Substitutions in an antibody Fv against an antirestriction protein

The target was an antirestriction protein from Betaproteobacteria.

Target sequence: MGEASPVPSPVHTAPGAITCSVVPGDERLKFLPRVFGRRYIQGETAVFTWMRRLCRNYKGGFWDFVDLSNGGFYLRLVRDEPLAICVSTNDYVGAMSADAASIVVSLFAINELLFDGAHELDDAYYALRDYAMQHTECREILRAID

Starting Fv, numbered sequentially along each chain: VH: EVQLVESGGGLVQPKGSLKLSCAASGFDLSEVSMNWVRQAPGKGLEWVARIAPFGYNGVTYYADSVKDRFTISRDDSQSMLYLQMNNLKTEDTAMYYCVRTGKTYWGQGTSVTVSS VL: DIQMTQSPASLSASVGETVTITCRASGNIRIDLAWFQQKQGKSPQLLVYNADNLKDGVPSRFSGSGSGTQYSLKINSLQPEDFGSYYCQHKTRYSWTFGGGTKLEIK

Co-folded model of the target and the binder:
């Protein structure tokens, strides 16, 4: 049997590639305060609110907490089915994996906190943007956040 | 469908004031950041100011060349964007454009001439 | 603050030729770059965003490329309607910076 095309996991194997790791269950309670600091309730709320706003048929679900090797992070909805994403502010309409949609949503959420004065999140925003640029769906992600 | 229509330009003397307006239609102004961009006669484009949606605390940003003289504001209920220009200088002479962030749309511009 | 250096400032070319306009950023701008076309007497119109994404409706003879600090707009097989001014733009969360522009004229 021929070998199937490899699926990167994490995202890339090239030198210098940004890798991701899921926060284990016994470390989940520490994640949000670590990455959002004093704004961790606001940060979590922003992520879920943005998912509801961008994906009309989103009905909740389990979210992984994800650390990136470059110091970035995001929250990732665990879902096998693609999500339909609509961004009214730039007229984006498209379907993407739950992972890609979660990156989009996390970028919007971090951006909202930055506008609210959370300037310490600037590096995290760009670290997640750099990870998004490696993603196989990077074009859809970049169009959605444009 | 998206339209941005600027108005309020004209001839004004140095140190005078002028208020520009931009009527927006075809989209929900309250959801987007808006900008003013200007172009002096025969010159390039210069970004002037931005205002975020009030859901993002309405944060404003200005180019150094206009800071403390110009004030950008918005009235989402009337779908209007404004630029209050005070202490005008001859170098403020330009075509002023109202520009939406995101899927970028430009208005047709309104002309401001600052001359003695 | 990021400065954008656009070149050339003016360019003469004939219909059917291929031209390239460049834009250099003073620091890494992570493909946050757009290209605009401005015909005389008109407002600018978006051609390319995110460095190489062509806006819907823009002819395929236009293409953008680049990364990091170096970006280009290429126009293949120039048409009469392509003459005018071209601007690159760096976008950040809170401000925009335009290149100085390139005037493309009929030779």
């Amino acid at each position: 049997m021929g070998e199937a095309s490899p699926v990167p996991s994490p995202v890339h194997t090239a030198p210098g590639a940004i890798t991701c790791s899921v926060v284990p269950g016994d470390e989940r309670l520490k994640f949000l305060p670590r990455v959002f600091g004093r704004r961790y309730i606001q940060g979590e709320t922003a992520v879920f609110t943005w998912m509801r706003r961008l994906c009309r048929n989103y009905k909740g679900g389990f979210w992984d907490f994800v650390d990136l090797s470059n110091g970035g992070f995001y929250l990732r909805l665990v879902r096998d089915e693609p999500l339909a994403i609509c961004v009214s502010t730039n007229d984006y309409v498209g379907a993407m994996s739950a992972d890609a949609a979660s990156i989009v949503v996390s970028l919007f959420a971090i951006n909202e906190l930055l506008f609210d004065g959370a300037h310490e999140l600037d590096d995290a925003y760009y670290a997640l943007r750099d990870y998004a640029m490696q993603h196989t769906e990077c074009r859809e992600i970049l169009r959605a956040i444009d | 469908e998206v339209q941005l229509v600027e108005s309020g330009g004209g001839l004004v003397q140095p140190k005078g004031s002028l208020k520009l307006s931009c009527a927006a239609s075809g989209f929900d102004l309250s959801e987007v950041s808006m900008n003013w961009v200007r172009q002096a006669p025969g010159k390039g484009l210069e970004w002037v100011a931005r205002i975020a949606p009030f859901g993002y605390n309405g944060v404003t940003y200005y180019a150094d060349s206009v800071k403390d003289r110009f004030t950008i504001s918005r009235d989402d209920s009337q779908s209007m964007l404004y630029l209050q220009m005070n202490n005008l200088k001859t170098e403020d002479t330009a075509m002023y454009y109202c520009v939406r962030t995101g899927k970028t749309y430009w208005g047709q511009g309104t002309s401001v001439t600052v001359s003695s | 603050d990021i400065q954008m250096t656009q070149s050339p400032a003016s360019l003469s070319a004939s219909v059917g030729e291929t031209v390239t306009i460049t834009c250099r950023a003073s620091g890494n701008i992570r493909i946050d770059l757009a290209w605009f076309q401005q015909k005389q007497g008109k407002s600018p119109q978006l051609l390319v965003y995110n460095a190489d994404n062509l806006k819907d409706g823009v002819p395929s003879r236009f293409s953008g490329s680049g990364s990091g600090t170096q970006y280009s707009l290429k126009i293949n097989s120039l048409q009469p309607e392509d003459f005018g001014s071209y601007y690159c733009q760096h976008k950040t969360r809170y401000s925009w910076t335009f290149g100085g522009g390139t005037k493309l004229e009929i030779k």

All structures and binding outcomes here were predicted by computation, and none was measured in an experiment.

Design 1. Heavy-chain p.Ala52Ile enlarged a CDR-H2 alanine that rested against target Phe115. In this mutant, predicted binding was preserved. Isoleucine met the same ring, while heavy-chain Asn57 moved its hydrogen bond from target Asp116 to the Phe115 backbone. The extra bulk apparently added little, and alanine stayed.

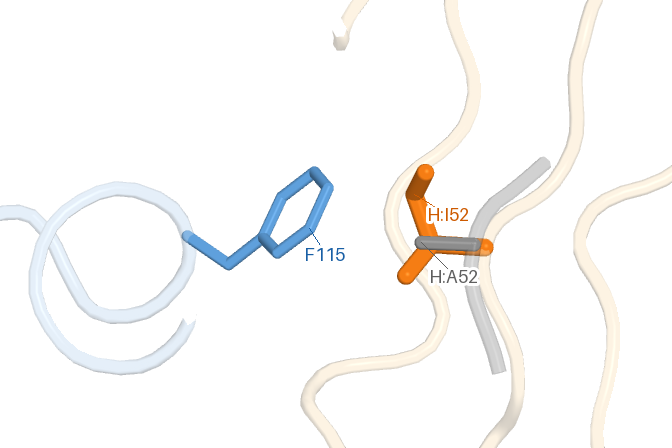
Heavy-chain p.Ala52Ile beside target Phe115, with the old side chain gray, the new one orange and the target blue. Dashes in these pictures mark polar contacts in a single prediction; the description keeps to bonds found in a majority of the models.

Design 2. Heavy-chain p.Val59Met replaced a CDR-H2 valine that only grazed target Phe115. In a word, the predicted effect was neutral. Methionine also just brushed the ring, suggesting a position too peripheral for added length to matter. Valine was kept.

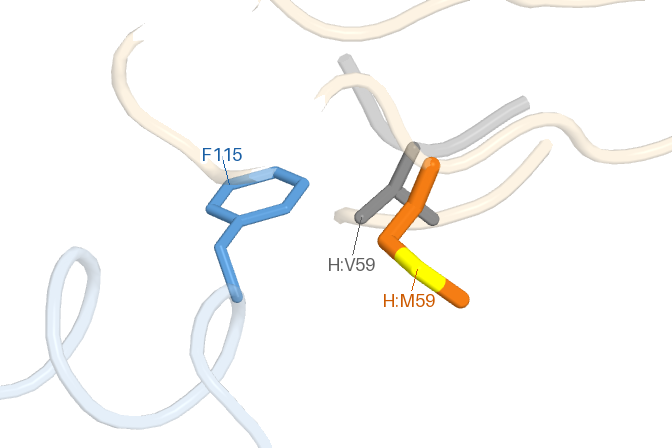
Heavy-chain p.Val59Met beside target Phe115.

Design 3. Light-chain p.Asp32Val replaced a CDR-L1 aspartate that formed a salt bridge with target Arg129. Relative to the best design so far, this made a far poorer predicted binder, and it was dropped. No reliable bound structure emerged. Valine can neither neutralize nor hydrogen-bond to an arginine side chain, which probably explained the loss.

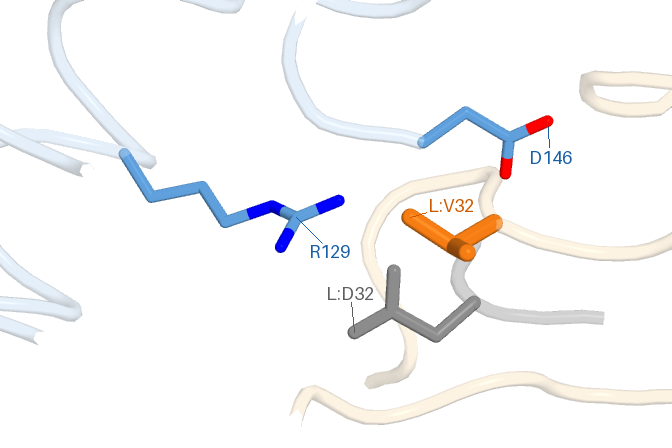
Light-chain p.Asp32Val with target Arg129 and Asp146.

Design 4. Light-chain p.Ile31Gln + p.Tyr49Asp + p.Arg93Gly altered CDR-L1, the framework and CDR-L3. Ile31 had touched target Met133, and Tyr49 target Arg143. Arg93 had lain against target Asn111, Leu114 and Phe115 while pairing with Asp122. For predicted binding, the combination was severely detrimental and was discarded. The complex could not be modelled with confidence. Lost packing was a plausible cause, but no single substitution could be blamed.

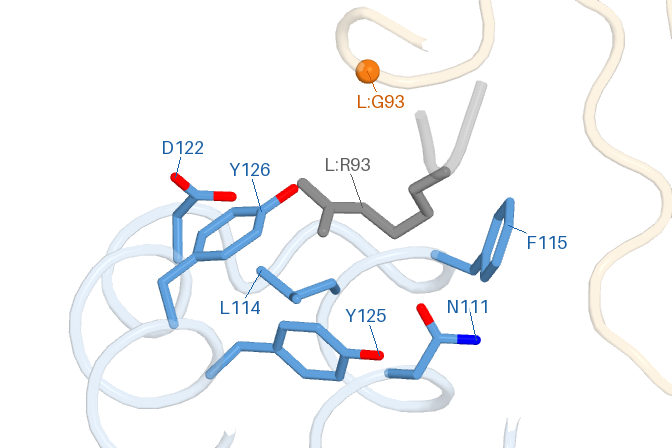
Light-chain p.Arg93Gly, laid onto the earlier design's pose, with target Asn111, Leu114, Phe115 and Asp122.

Design 5. Heavy-chain p.Tyr56Phe + p.Lys103Val changed a CDR-H2 tyrosine that contacted target Glu112 and Phe115, and a CDR-H3 lysine that contacted target Asn90 and Asp91. The mutant's predicted binding was greatly diminished, and neither change was kept. Its placement on the target was uncertain. Removing a hydroxyl or a positive charge near acidic residues might have been costly, though the effects were not separated.

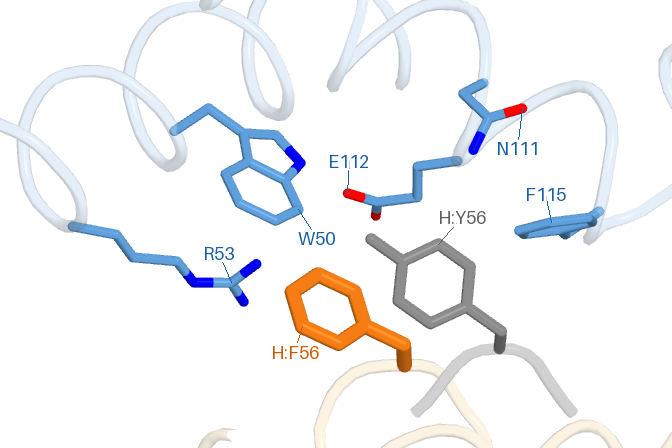
Heavy-chain p.Tyr56Phe with target Trp50, Glu112 and Phe115.

Design 6. Heavy-chain p.Lys103Arg + light-chain p.Arg30His changed the same lysine and a CDR-L1 arginine, which had touched target Tyr126, bonded through its backbone to Arg129 and paired with Asp130. The prediction, in a word, was better, and this became the best design so far. Heavy-chain Arg103 touched target Asn90, formed a salt bridge and a backbone hydrogen bond with Asp146, and bonded to the Arg143 backbone. Light-chain His30 stayed against target Tyr126 and hydrogen-bonded to Asp130. Light-chain Ile31, Asn50 and Tyr94 gained contacts with target Leu142, Arg129 and His119, respectively. Arginine's broad, charged tip may have suited the target's acidic C-terminus, but neither substitution was tested alone.

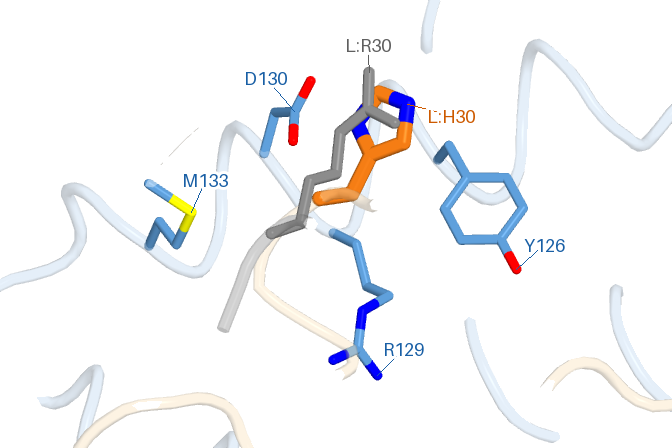
Light-chain p.Arg30His with target Tyr126, Arg129, Asp130 and Met133.

Design 7. Heavy-chain p.Thr104Tyr + light-chain p.Arg93His replaced a CDR-H3 threonine with no lasting contact and the arginine that engaged target Asn111, Leu114, Phe115 and Asp122. The result was a poorer predicted binder than the best design so far and was set aside. Heavy-chain Tyr104 found no partner. Light-chain His93 held target Asn111 and Leu114 and reached Tyr125, but lost Phe115 and Asp122. Heavy-chain Arg103 also let go of target Asp146. Losses on either chain could have been responsible.

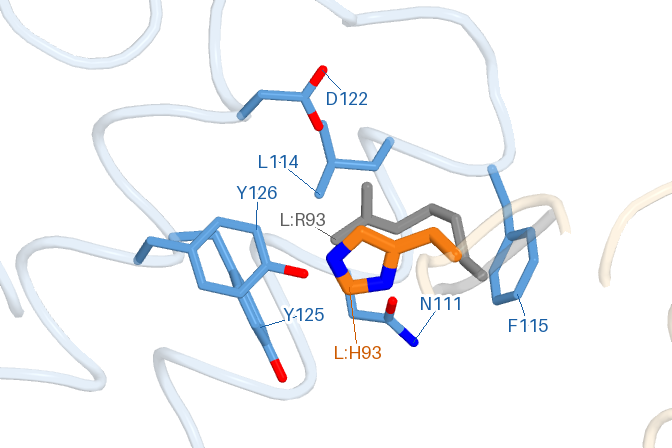
Light-chain p.Arg93His with target Asn111, Leu114, Phe115, Asp122 and Tyr125.

Design 8. Light-chain p.Ile31Thr put a smaller, polar residue where isoleucine touched target Met133 and Leu142. As far as predicted binding went, it was neutral. Threonine kept target Met133 and exchanged the Leu142 contact for a hydrogen bond to Arg129, seemingly an even trade. Isoleucine remained.

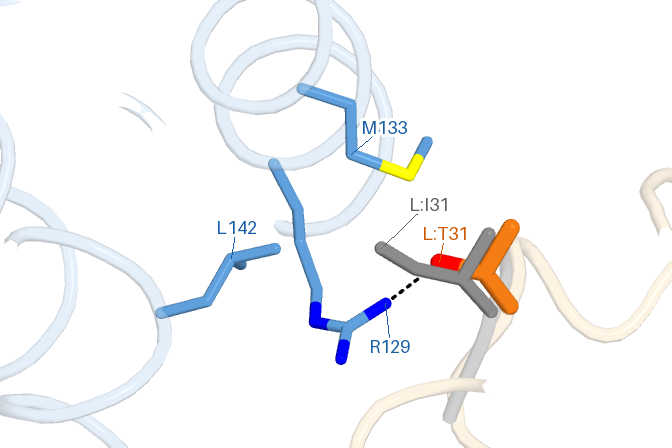
Light-chain p.Ile31Thr with target Arg129, Met133 and Leu142.

Design 9. Light-chain p.His30Asn removed the ring that lay against target Tyr126 and bonded to Asp130. Computed binding fell sharply in this mutant, so histidine stayed. Asparagine bonded to target Asp130 and, through its backbone, Arg129, but touched Met133 instead of Tyr126. Heavy-chain Arg103 and light-chain Asn50 and Arg93 also shed contacts. Since both arginine and histidine had reached target Tyr126 from here, that packing probably mattered.

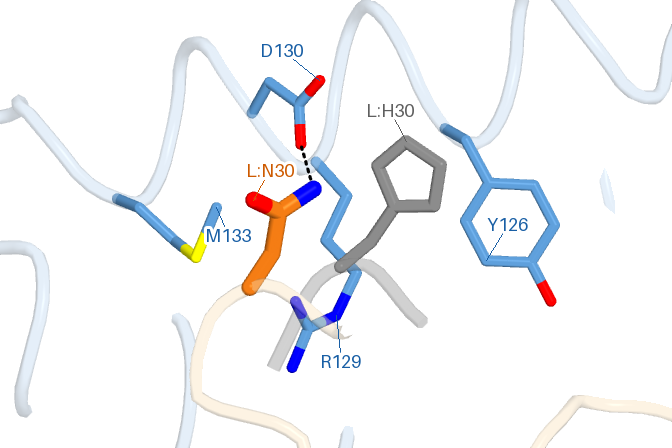
Light-chain p.His30Asn with target Tyr126, Arg129, Asp130 and Met133.

Design 10. Light-chain p.Asn53Asp added a negative charge to a CDR-L2 position that skimmed target Arg139, Leu142 and Arg143. One word summed up the prediction: better. The substitution was carried forward. Aspartate formed salt bridges with both arginines, although light-chain Ile31 lost touch with target Leu142. With side-chain size almost unchanged, charge complementarity was the likely reason.

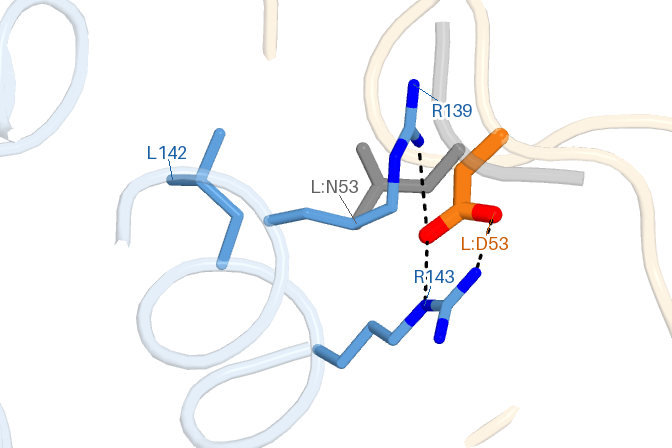
Light-chain p.Asn53Asp with target Arg139, Leu142 and Arg143.

Design 11. Heavy-chain p.Gly102Thr gave a side chain to a CDR-H3 glycine in faint contact with target Thr89, Asn90 and Asp146. Relative to the best design so far, it made an equivalent predicted binder and was not adopted. Threonine nestled against target Thr89 and Asn90 and bonded to the Thr89 backbone. Contacts lost between heavy-chain Arg103 and target Asp146, and between light-chain Asn50 and target Leu142, may have offset this.

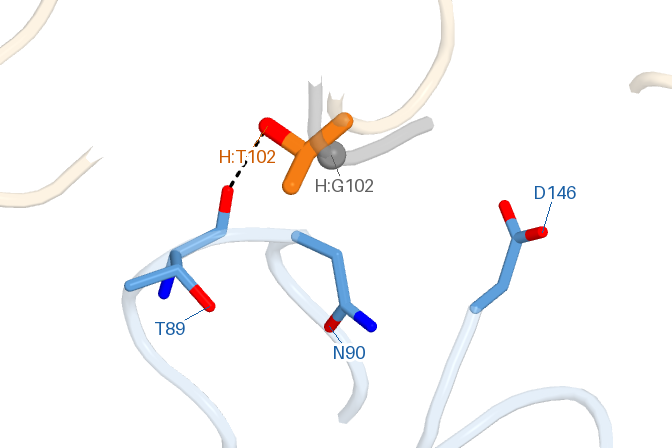
Heavy-chain p.Gly102Thr with target Thr89, Asn90 and Asp146.

Design 12. Heavy-chain p.Gly102Arg placed a long, basic side chain at the same lightly engaged glycine. For modelled binding it was neutral, and glycine stayed. Arginine reached target Asn90 and Phe108 and hydrogen-bonded to Thr89 and the backbone of Ala144, Ile145 and Asp146. However, heavy-chain Arg100 lost its salt bridge to target Asp91, which perhaps cancelled the gains.

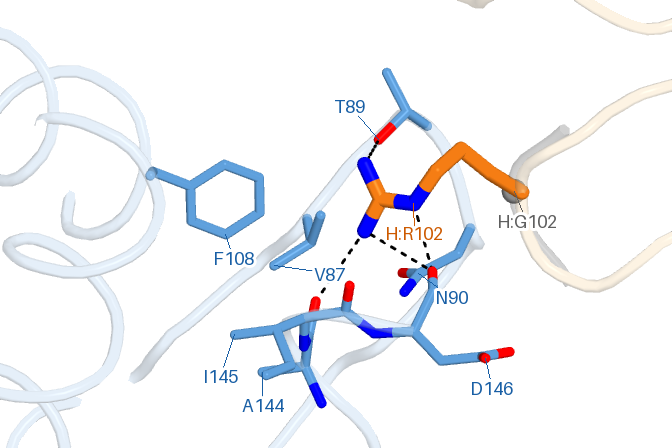
Heavy-chain p.Gly102Arg with target Thr89, Asn90, Phe108 and Ala144 through Asp146.

Design 13. Light-chain p.Asp32Asn + p.Asp52Glu + p.Asp53Ser changed aspartates that formed salt bridges with target Arg129, Arg139, and both Arg139 and Arg143, respectively. The mutant's predicted binding was much diminished, and it was dropped. Light-chain Asn32 managed only a hydrogen bond to target Arg129, while light-chain Glu52 and Ser53 made no persistent contact. The combined loss of ion pairs was the likely cause. Even glutamate, which kept the charge, did not keep the bridge here.

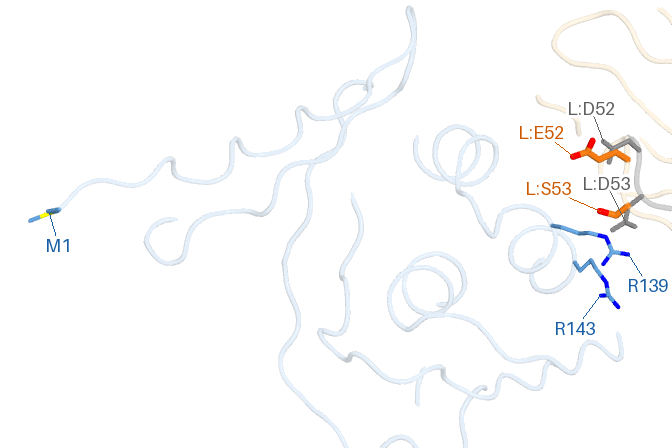
Light-chain p.Asp52Glu + p.Asp53Ser with target Arg139 and Arg143.

Design 14. Light-chain p.Ile31Leu + p.Asp32Arg changed the residues that met target Met133 and Arg129, respectively. In short, the prediction was far worse, and neither was kept. Leucine still touched target Met133, but light-chain Arg32 set a positive charge beside target Arg129, and contacts shifted or vanished elsewhere. Repulsion was the probable explanation, in line with the earlier cost of removing this aspartate, though leucine's share was unknown.

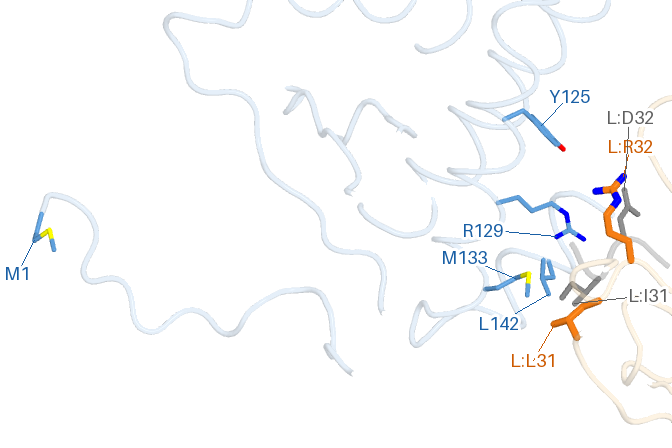
Light-chain p.Ile31Leu + p.Asp32Arg with target Arg129, Met133 and Leu142.

Design 15. Light-chain p.Thr92Asn + p.Arg93Tyr + p.Tyr94Arg rewrote part of CDR-L3. Thr92 had lacked a stable partner, Arg93 had engaged target Asn111, Leu114, Phe115 and Asp122, and light-chain Tyr94 had bonded to target His119. As far as predicted binding went, the set was beneficial, and all three were carried forward. Light-chain Tyr93 lay against target Leu114, Phe115 and His119 and took over the His119 hydrogen bond. Light-chain Asn92 merely grazed target Tyr126, light-chain Arg94 held no steady contact, and heavy-chain Arg50 now met target Phe115. An aromatic ring on this largely hydrophobic patch may have outweighed the lost salt bridge, but its contribution was not isolated.

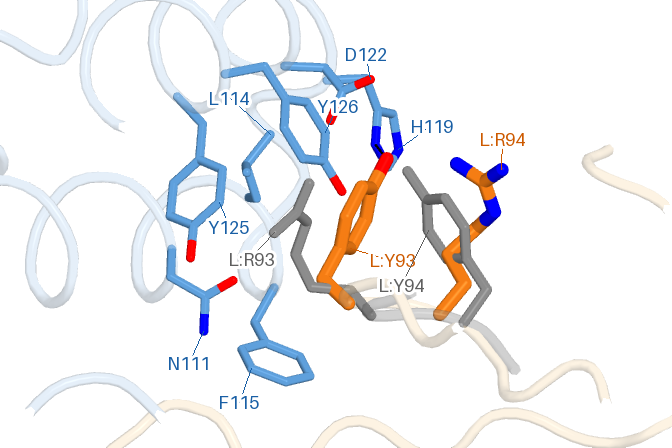
Light-chain p.Arg93Tyr + p.Tyr94Arg with target Leu114, Phe115, His119 and Asp122.

Design 16. Heavy-chain p.Val32His + heavy-chain p.Gly102Thr + light-chain p.Asp52Ala replaced a CDR-H1 valine against target Thr89, the CDR-H3 glycine near it, and a CDR-L2 aspartate paired with target Arg139. Predicted binding was diminished in this mutant, which was discarded. Histidine still met target Thr89, while threonine and alanine made only glancing contacts. The bridge to target Arg139 disappeared, as did that between heavy-chain Arg100 and target Asp91. These losses were plausible causes, and the threonine substitution alone had been neutral in an earlier background.

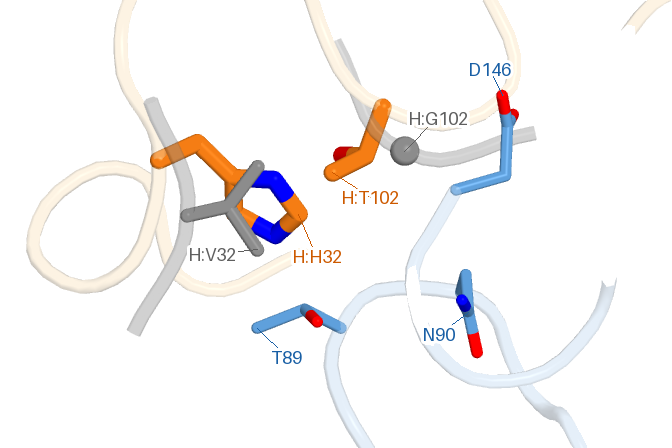
Heavy-chain p.Val32His + p.Gly102Thr with target Thr89, Asn90 and Asp146.

Design 17. Heavy-chain p.Arg103His replaced the arginine that touched target Asn90, bonded to the Arg143 backbone and paired with Asp146. Relative to the best design so far, it made a poorer predicted binder, so arginine stayed. Histidine offered only a hydrogen bond to target Asp146, and light-chain Asp32 now sat near that like charge. A shorter, mostly uncharged side chain probably suited this acidic site less, despite a new bond from heavy-chain Arg100 to the target Thr89 backbone.

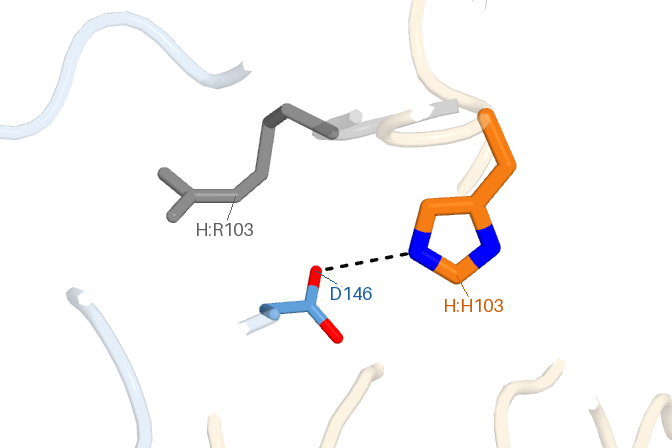
Heavy-chain p.Arg103His with target Asp146, the old binder laid onto the new pose.

Design 15 was the best overall, with far better predicted binding than the start. It carried heavy-chain p.Lys103Arg and light-chain p.Arg30His + p.Asn53Asp + p.Thr92Asn + p.Arg93Tyr + p.Tyr94Arg.

Final sequence: VH: EVQLVESGGGLVQPKGSLKLSCAASGFDLSEVSMNWVRQAPGKGLEWVARIAPFGYNGVTYYADSVKDRFTISRDDSQSMLYLQMNNLKTEDTAMYYCVRTGRTYWGQGTSVTVSS VL: DIQMTQSPASLSASVGETVTITCRASGNIHIDLAWFQQKQGKSPQLLVYNADDLKDGVPSRFSGSGSGTQYSLKINSLQPEDFGSYYCQHKNYRSWTFGGGTKLEIK

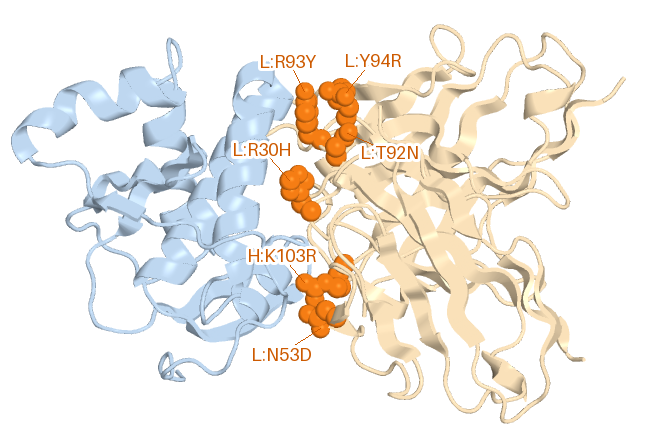
The whole final complex, target pale blue and binder pale orange, with side chains that differ from the start as orange spheres.

The predictions favored matching the target's charges: aspartates at light-chain 32, 52 and 53 facing target Arg129, Arg139 and Arg143, heavy-chain Arg103 and light-chain Lys91 facing target Asp146, and heavy-chain Arg100 facing target Asp91. They also favored a residue at light-chain 30 that reached target Tyr126, such as histidine, and a CDR-L3 with tyrosine at 93 over target Leu114, Phe115 and His119. Larger side chains at heavy-chain 52, 59 and 102 brought no predicted gain, and light-chain 31 tolerated threonine. The changes to avoid, by these predictions, were removing or reversing the light-chain negative charges, especially at 32, and placing asparagine at light-chain 30 or histidine at heavy-chain 103.